# Binding the strand edge of a DUF4286 family protein

An exposed β-strand offers backbone hydrogen bonds that water already satisfies, so a binder must replace them while also fitting the surrounding side chains. On this target, a DUF4286 family protein from Bacteroidota, those surroundings included a hydrophobic sheet face, acidic loops and a partly charged helix. All structures and outcomes described here were computed, not measured.

Target sequence: MYLYNITYLVSHDIEQDWMRWMKELHVPEMLSTELFTHYRIMRLIEVDQTEGITYAFQFYIEKSVDYKKYISDFAPALRQKAIEKWGDQVVAFRTLMETVQ

Starting minibinder, 82 residues: NTIELTFKNLSDDDLIELLRDLMRKLGLTETKIPFLLSAVGFGNAEITFFVNGYEVFIELEKNDDGTWNAFIEIIEKEEKSQ

This is the structural model for those sequences.
């Protein structure tokens, strides 16, 4: 099993609206691809919060082929929608992990 | 307009300098730059941001010899009201 982790830095001004949009629109659209089994939301603590709040959205993927399909077929359009909505108020990086236990 | 750049076999220091210089030239704030650069500590990673009308996507690959490949896509976008 794999973990596709997206770490977001979200400006304070839009954080509440962004979290609502994530839970009500963006994450449901990601899940509608049927490539993720479930997800978790984590907030990073003990980090620089000058420009915003740091969240980790953790998406679980059963097979490596499902990850590759998400990246090739869905990720570009979903990133575009997020950028069009929030512009420079959200930045992100993404990492892939494998379950050890 | 889309610009695509490919860099291969960068050292750690060359990768960090490349990314920091790009981010500064595009106008990212000093807080966002260290945040995005933290992705380098994880190995293979993807970085996304939007700044001054540019959508930027960076794909990082760590080679077996410890060097880095970077693929950078910069898309000029129409600025939106917000």

In the starting model, E46 and T48 on binder strand 2 paired with the backbone of target R94 and A92. Binder helix 2 covered target V91 and F93, while strand 3 faced the target helix bearing R79 and I83. Below, residues belong to the binder unless labelled as the target's. Each design was made from the incumbent, the best design so far, and its mutations were kept only if it scored higher.

## Helix 2 and the binder's sheet

A39I+I47L scored far below the starting design. A39 on helix 2 had rested against target F93, and I47 on strand 2 had grazed target A92 and F93. The variant could not be placed reliably. Crowding around the aromatic ring was plausible, but neither mutation could be singled out.

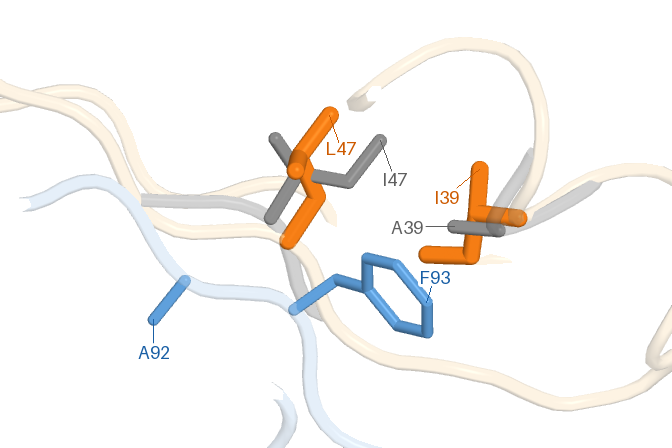
A39I and I47L beside target A92 and F93, with old side chains in gray, new ones in orange and target residues in blue. Throughout, dashed lines are the polar contacts of just the one model drawn; the text counts only contacts that most of the models share.

F57V+K80Q scored about level with the incumbent. On strand 3, valine gave up most of the ring's contact with target R79, while loop position 80 stayed clear of the interface. New salt bridges, from E46 to target R94 and from E55 to target R79, may have compensated.

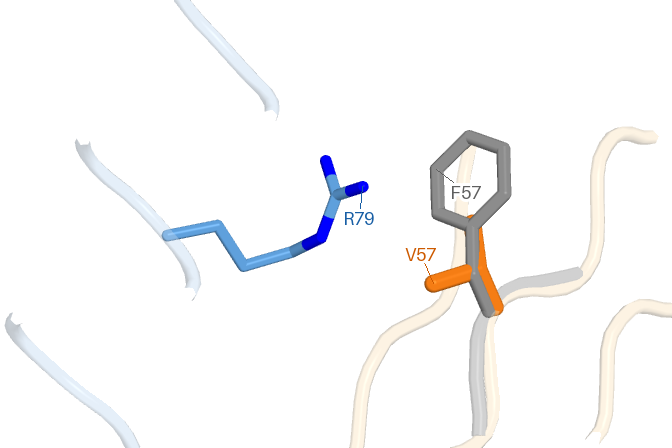
F57V beside target R79.

T48I+F50Y, both on strand 2, underperformed in silico. Isoleucine kept the backbone bond to target A92 and leaned on target R79, but lost threonine's hydrogen bond to target R94. Y50 preserved the contacts of F50. The missing threonine hydroxyl was therefore a reasonable suspect, even though E46 gained a salt bridge to target R94.

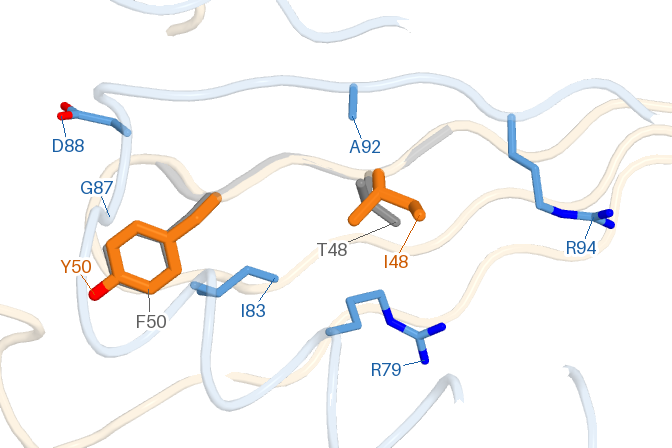
T48I and F50Y with target R79, I83, G87, D88, A92 and R94.

K32G+F35V+L36Y+E46N was predicted to impair binding severely, and no dependable complex emerged. On helix 2, K32 had bonded to the backbone of target D88, F35 had spanned target T7, Y8, L9, V91 and F93, and L36 had covered target V91. Valine could hardly fill the ring's space, and glycine tends to weaken helices, but the pairing strand had changed too.

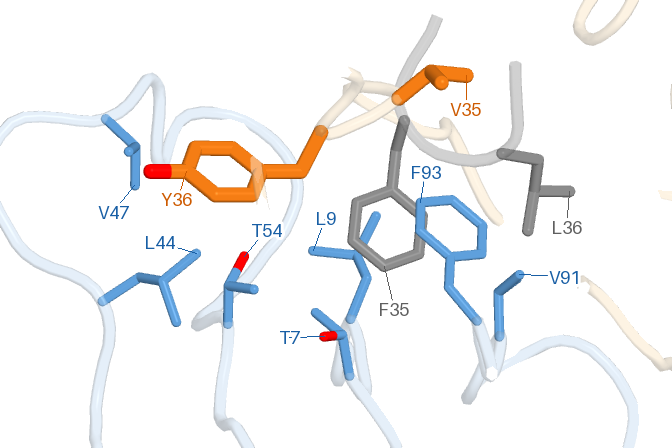
F35V and L36Y amid target residues including T7, L9, V91 and F93.

E55Q+F57Y, on strand 3, outperformed the starting design in silico and became the incumbent. Q55 still lay against target I83 and added a hydrogen bond to target Q80, while Y57 kept a ring on target R79. An amide can donate hydrogen bonds as well as accept them, which may have suited this helix. K32 also gained a salt bridge to target E51, so the credit could not be apportioned.

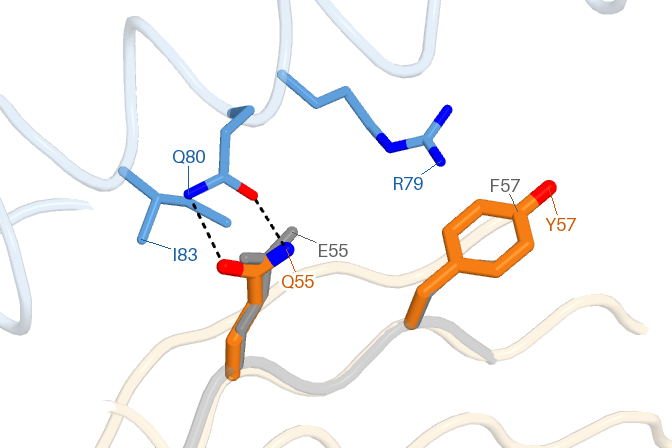
E55Q and F57Y against target R79, Q80 and I83.

F50M+K62L scored above the incumbent and was carried forward. On strand 2, F50 had touched target I83, G87 and D88, whereas the flexible methionine settled on target G87 alone. Position 62 on strand 3 made no lasting contact in either form. The contacts did not explain the gain.

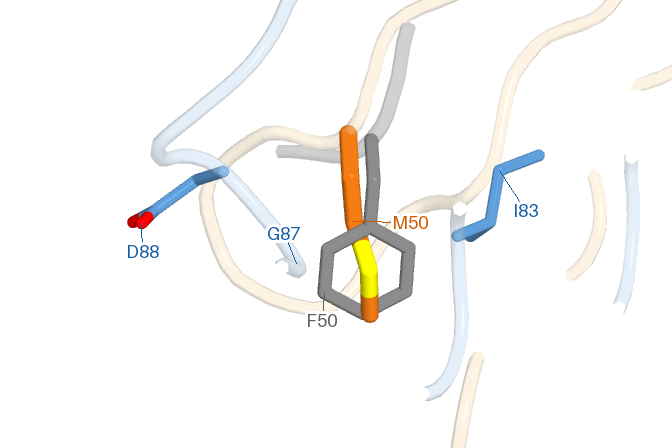
F50M near target I83, G87 and D88.

L36R+Q55N was expected to hurt greatly, and its binding mode was unresolved. Arginine put a charge where leucine had covered target V91. Asparagine shortened the side chain that had reached target Q80 and I83. Either change could have contributed.

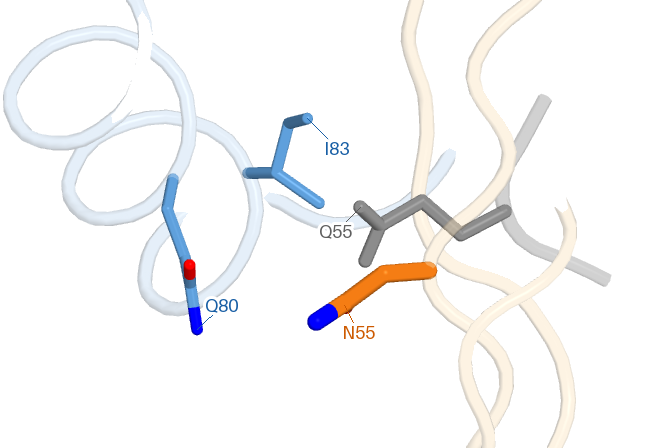
Q55N beside target Q80 and I83.

## The sheet face and its flanking loops

With F42M+F49W, the design fell far below the incumbent. M42 on helix 2 still met target F93 and T95, and W49 on strand 2 still met target V91. These unchanged partners left the loss unexplained, though side-chain shape may have mattered.

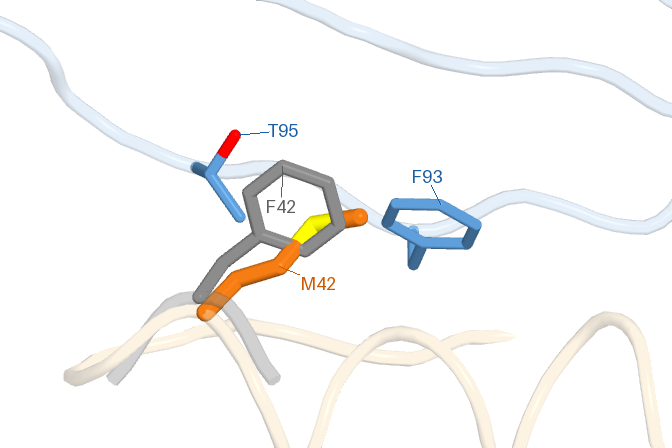
F42M against target F93 and T95.

T29V+F49Y was predicted to impair binding. Loop residue T29 had hydrogen-bonded to target E51, which valine, lacking a hydroxyl, only brushed. Y49 stayed on target V91, but K32 let go of target E51 and V91, and E46 lost its packing against target R94. Weaker polar support for the acidic loop was one possible cause.

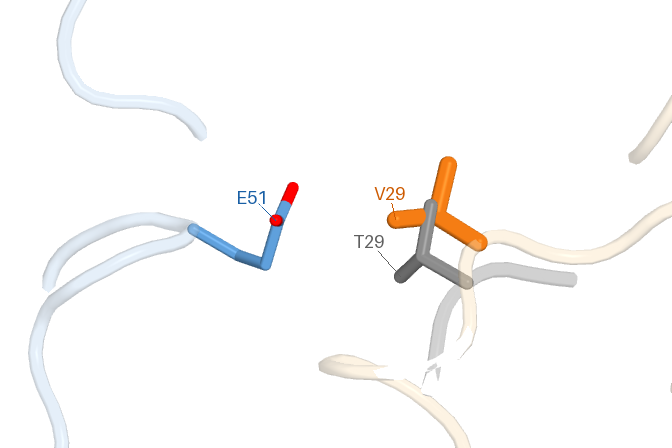
T29V beside target E51.

I3T+D12R+N44A+K77R underperformed badly in silico. In the loops, A44 reached target F93 and R77 formed a salt bridge with target E84, while nearby on strand 2, A45 added a backbone bond to target R94. However, K32 lost its bridge to target E51, F35 left target Y8, and F42 left target T95. Positions 3 (strand 1) and 12 (helix 1) lay off the interface but might have affected the fold.

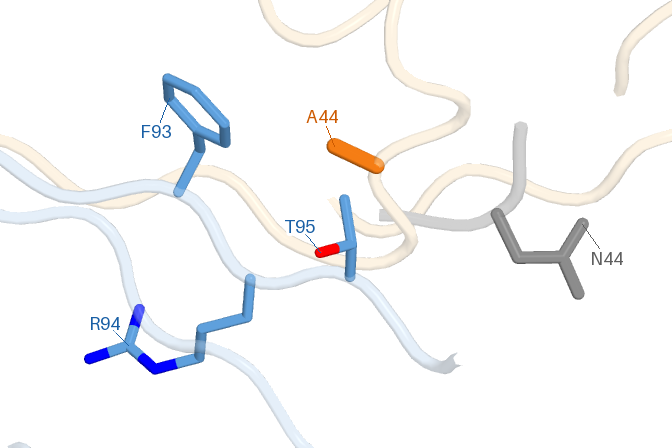
N44A with target F93, R94 and T95, the old binder laid onto the new pose.

A39I+E46R+I47V+F49L scored far below the incumbent and gave no trustworthy placement. It again enlarged the alanine facing target F93, and it trimmed two hydrophobic side chains on strand 2. It also put a positive charge where E46 had lain against target R94, which could have been repulsive.

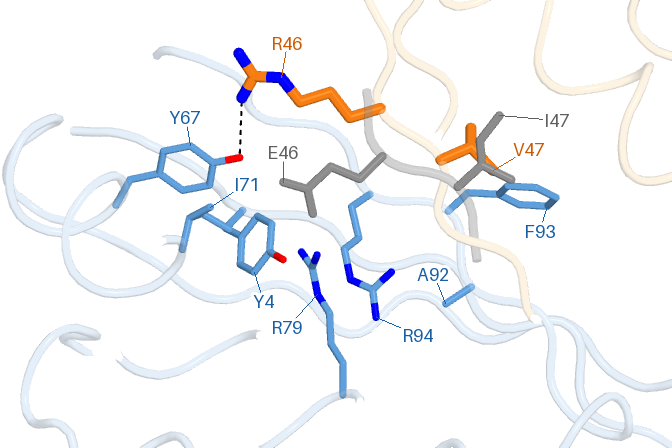
E46R and I47V among target residues including Y4, R79, A92, F93 and R94.

For K32M+F35Y+F42D+N44T, the prediction was a large loss of binding, with no settled pose. Methionine could not keep the salt bridge to target E51, and tyrosine added a hydroxyl to a well-surrounded ring. Aspartate put a charge where F42 had covered target F93 and T95. Any of these seemed a likelier cause than the lightly engaged loop position 44.

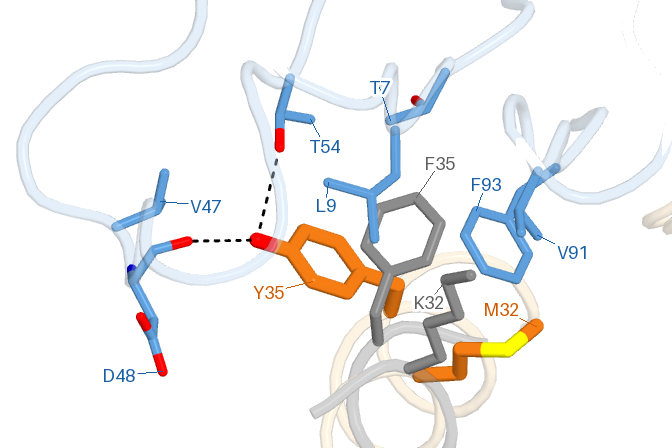
F35Y and K32M near target residues including T7, L9, D48, V91 and F93.

The loop mutations K77R+E78D left predicted binding essentially unchanged and were not kept. K77 had skimmed target Q80, whereas arginine formed a salt bridge with target E84. Position 78 remained unengaged. An exposed ion pair often barely repays the cost of displacing water, which may have applied here.

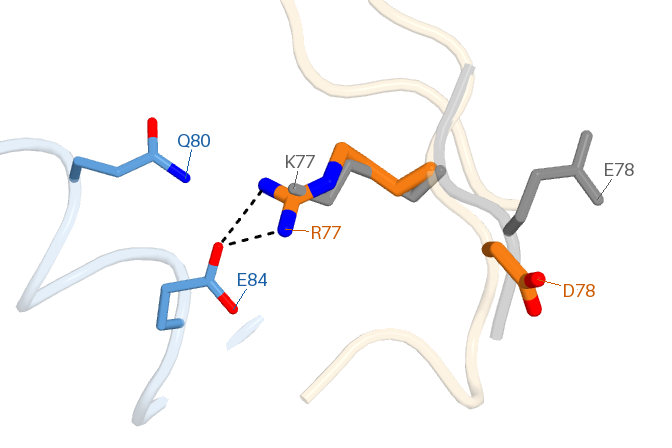
K77R and E78D with target Q80 and E84.

F35W+A45N was expected to hurt substantially. Of the broad patch under F35, tryptophan retained only target L9, and K32 lost its contacts with target D88 and V91. Position 45 on strand 2 remained marginal. The larger ring probably fitted poorly, and new salt bridges from E46 to target R79 and R94 did not rescue the design.

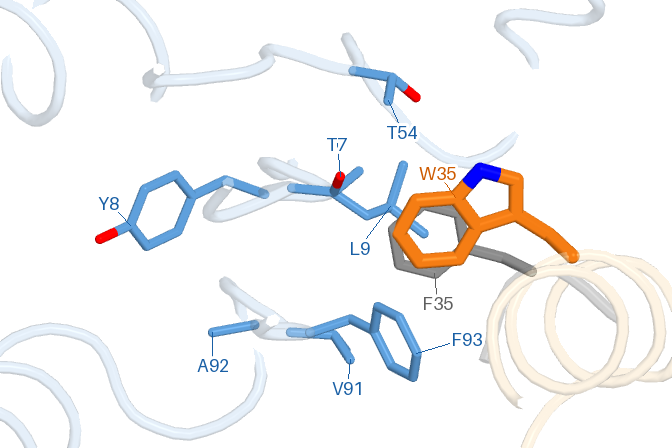
F35W with target T7, Y8, L9, T54, V91, A92 and F93.

## Helix 2 and the rim of the interface

T31I+N44S+L60I+K77R outperformed the incumbent in silico and replaced it. I31 on helix 2 gave up a hydrogen bond to target E51 but still lay against it. S44 stayed peripheral, I60 on strand 3 made no lasting target contact, and R77 again paired with target E84. L36 extended onto target A92, while K32 lost its bond to target D88. Since K77R had brought no gain in earlier combinations, subtle repacking by the other mutations was a plausible explanation.

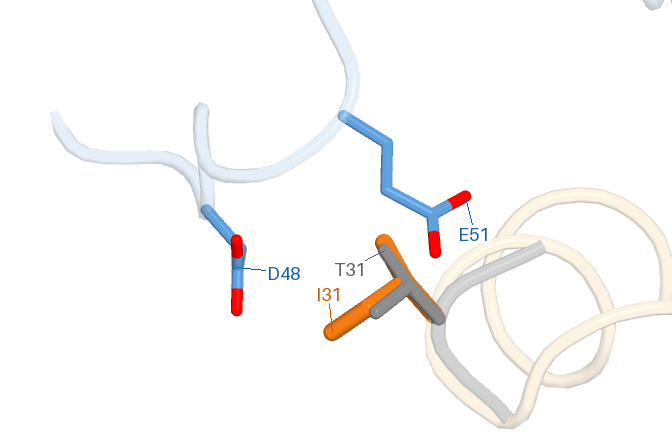
T31I near target D48 and E51.

A39S+F49Y scored far below this incumbent, and the binder's position became uncertain. Both mutations added hydroxyls to nonpolar contacts, at target F93 and V91 respectively. Burying such groups without partners is costly, which would also fit the earlier design containing F49Y.

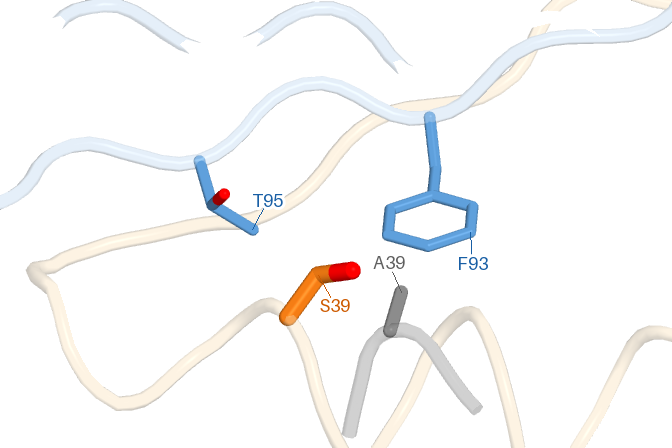
A39S with target F93 and T95, the variant laid onto the earlier design's pose.

K80S+S81N made no appreciable difference in silico, so the incumbent stood. Neither position in the binder's tail engaged the target steadily, before or after.

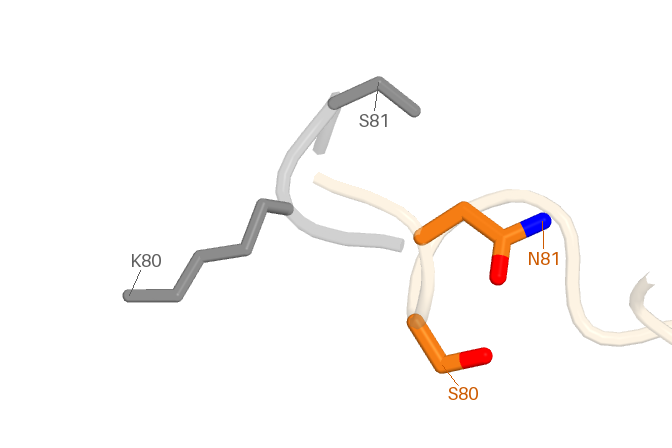
K80S and S81N, the old binder laid onto the new pose, with no target residue close enough to draw.

L36F+F42R was predicted to impair binding sharply and yielded no convincing complex. L36 had fitted against target V91 and A92, and F42 against target F93 and T95. Extra bulk at the first position or charge at the second may have disrupted that face of helix 2.

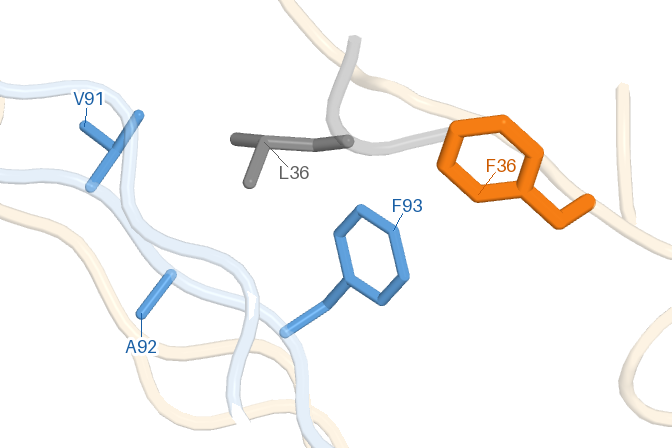
L36F with target V91, A92 and F93, the variant laid onto the earlier design's pose.

I31R+I47W scored below the incumbent. R31 kept contact with target E51, reached target T50 and formed a salt bridge with target D48, while E46 bridged to target R79 and R94. W47 moved onto target F93, but F42 came off it, F35 left target Y8, and L36 left target A92. The indole may have gained its contact by displacing helix 2.

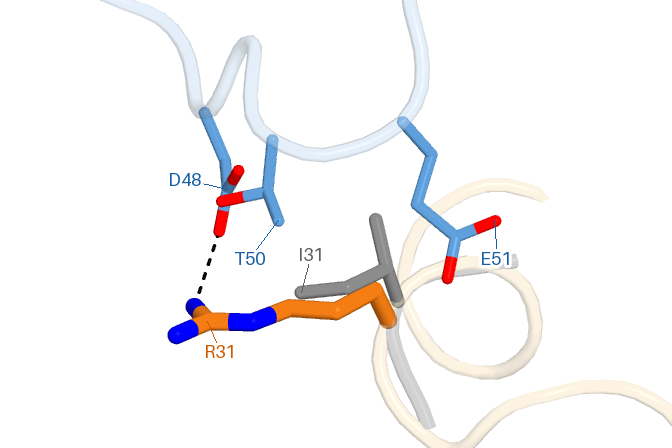
I31R with target D48, T50 and E51.

## The interface as a whole

The best design carried T31I+N44S+F50M+E55Q+F57Y+L60I+K62L+K77R. It scored far above the start, with a confidently predicted interface.

Final sequence: NTIELTFKNLSDDDLIELLRDLMRKLGLTEIKIPFLLSAVGFGSAEITFMVNGYQVYIEIELNDDGTWNAFIEIIEREEKSQ

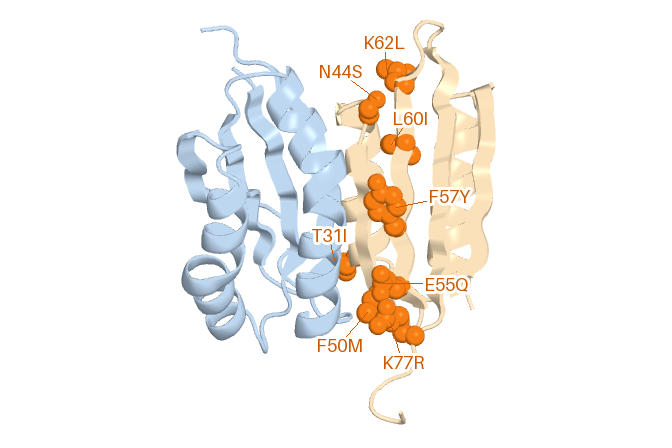
The final complex, with the target in pale blue, the binder in pale orange and side chains that differ from the start as orange spheres.

The predictions favored a closely fitted nonpolar surface over target V91 and F93: phenylalanines at binder positions 35, 42 and 49, leucine at 36 and a small alanine at 39. Every design that altered one of these scored lower, although each carried other mutations too. Alongside them, E46 and T48 supplied backbone pairing and further hydrogen bonds to target Y4 and R94, while the hydroxyl of T29 and the positive charge of K32 suited target E51.

There was more latitude toward the target helix. The favored combination placed an amide, Q55, by target Q80 and a ring, Y57, on target R79. A flexible M50 touched target I83, G87 and D88 in the final model, and R77 paired with target E84 without clear benefit of its own.

The predictions argued against resizing the central hydrophobic side chains, introducing hydroxyls or charges among them, or trading their packing for extra salt bridges.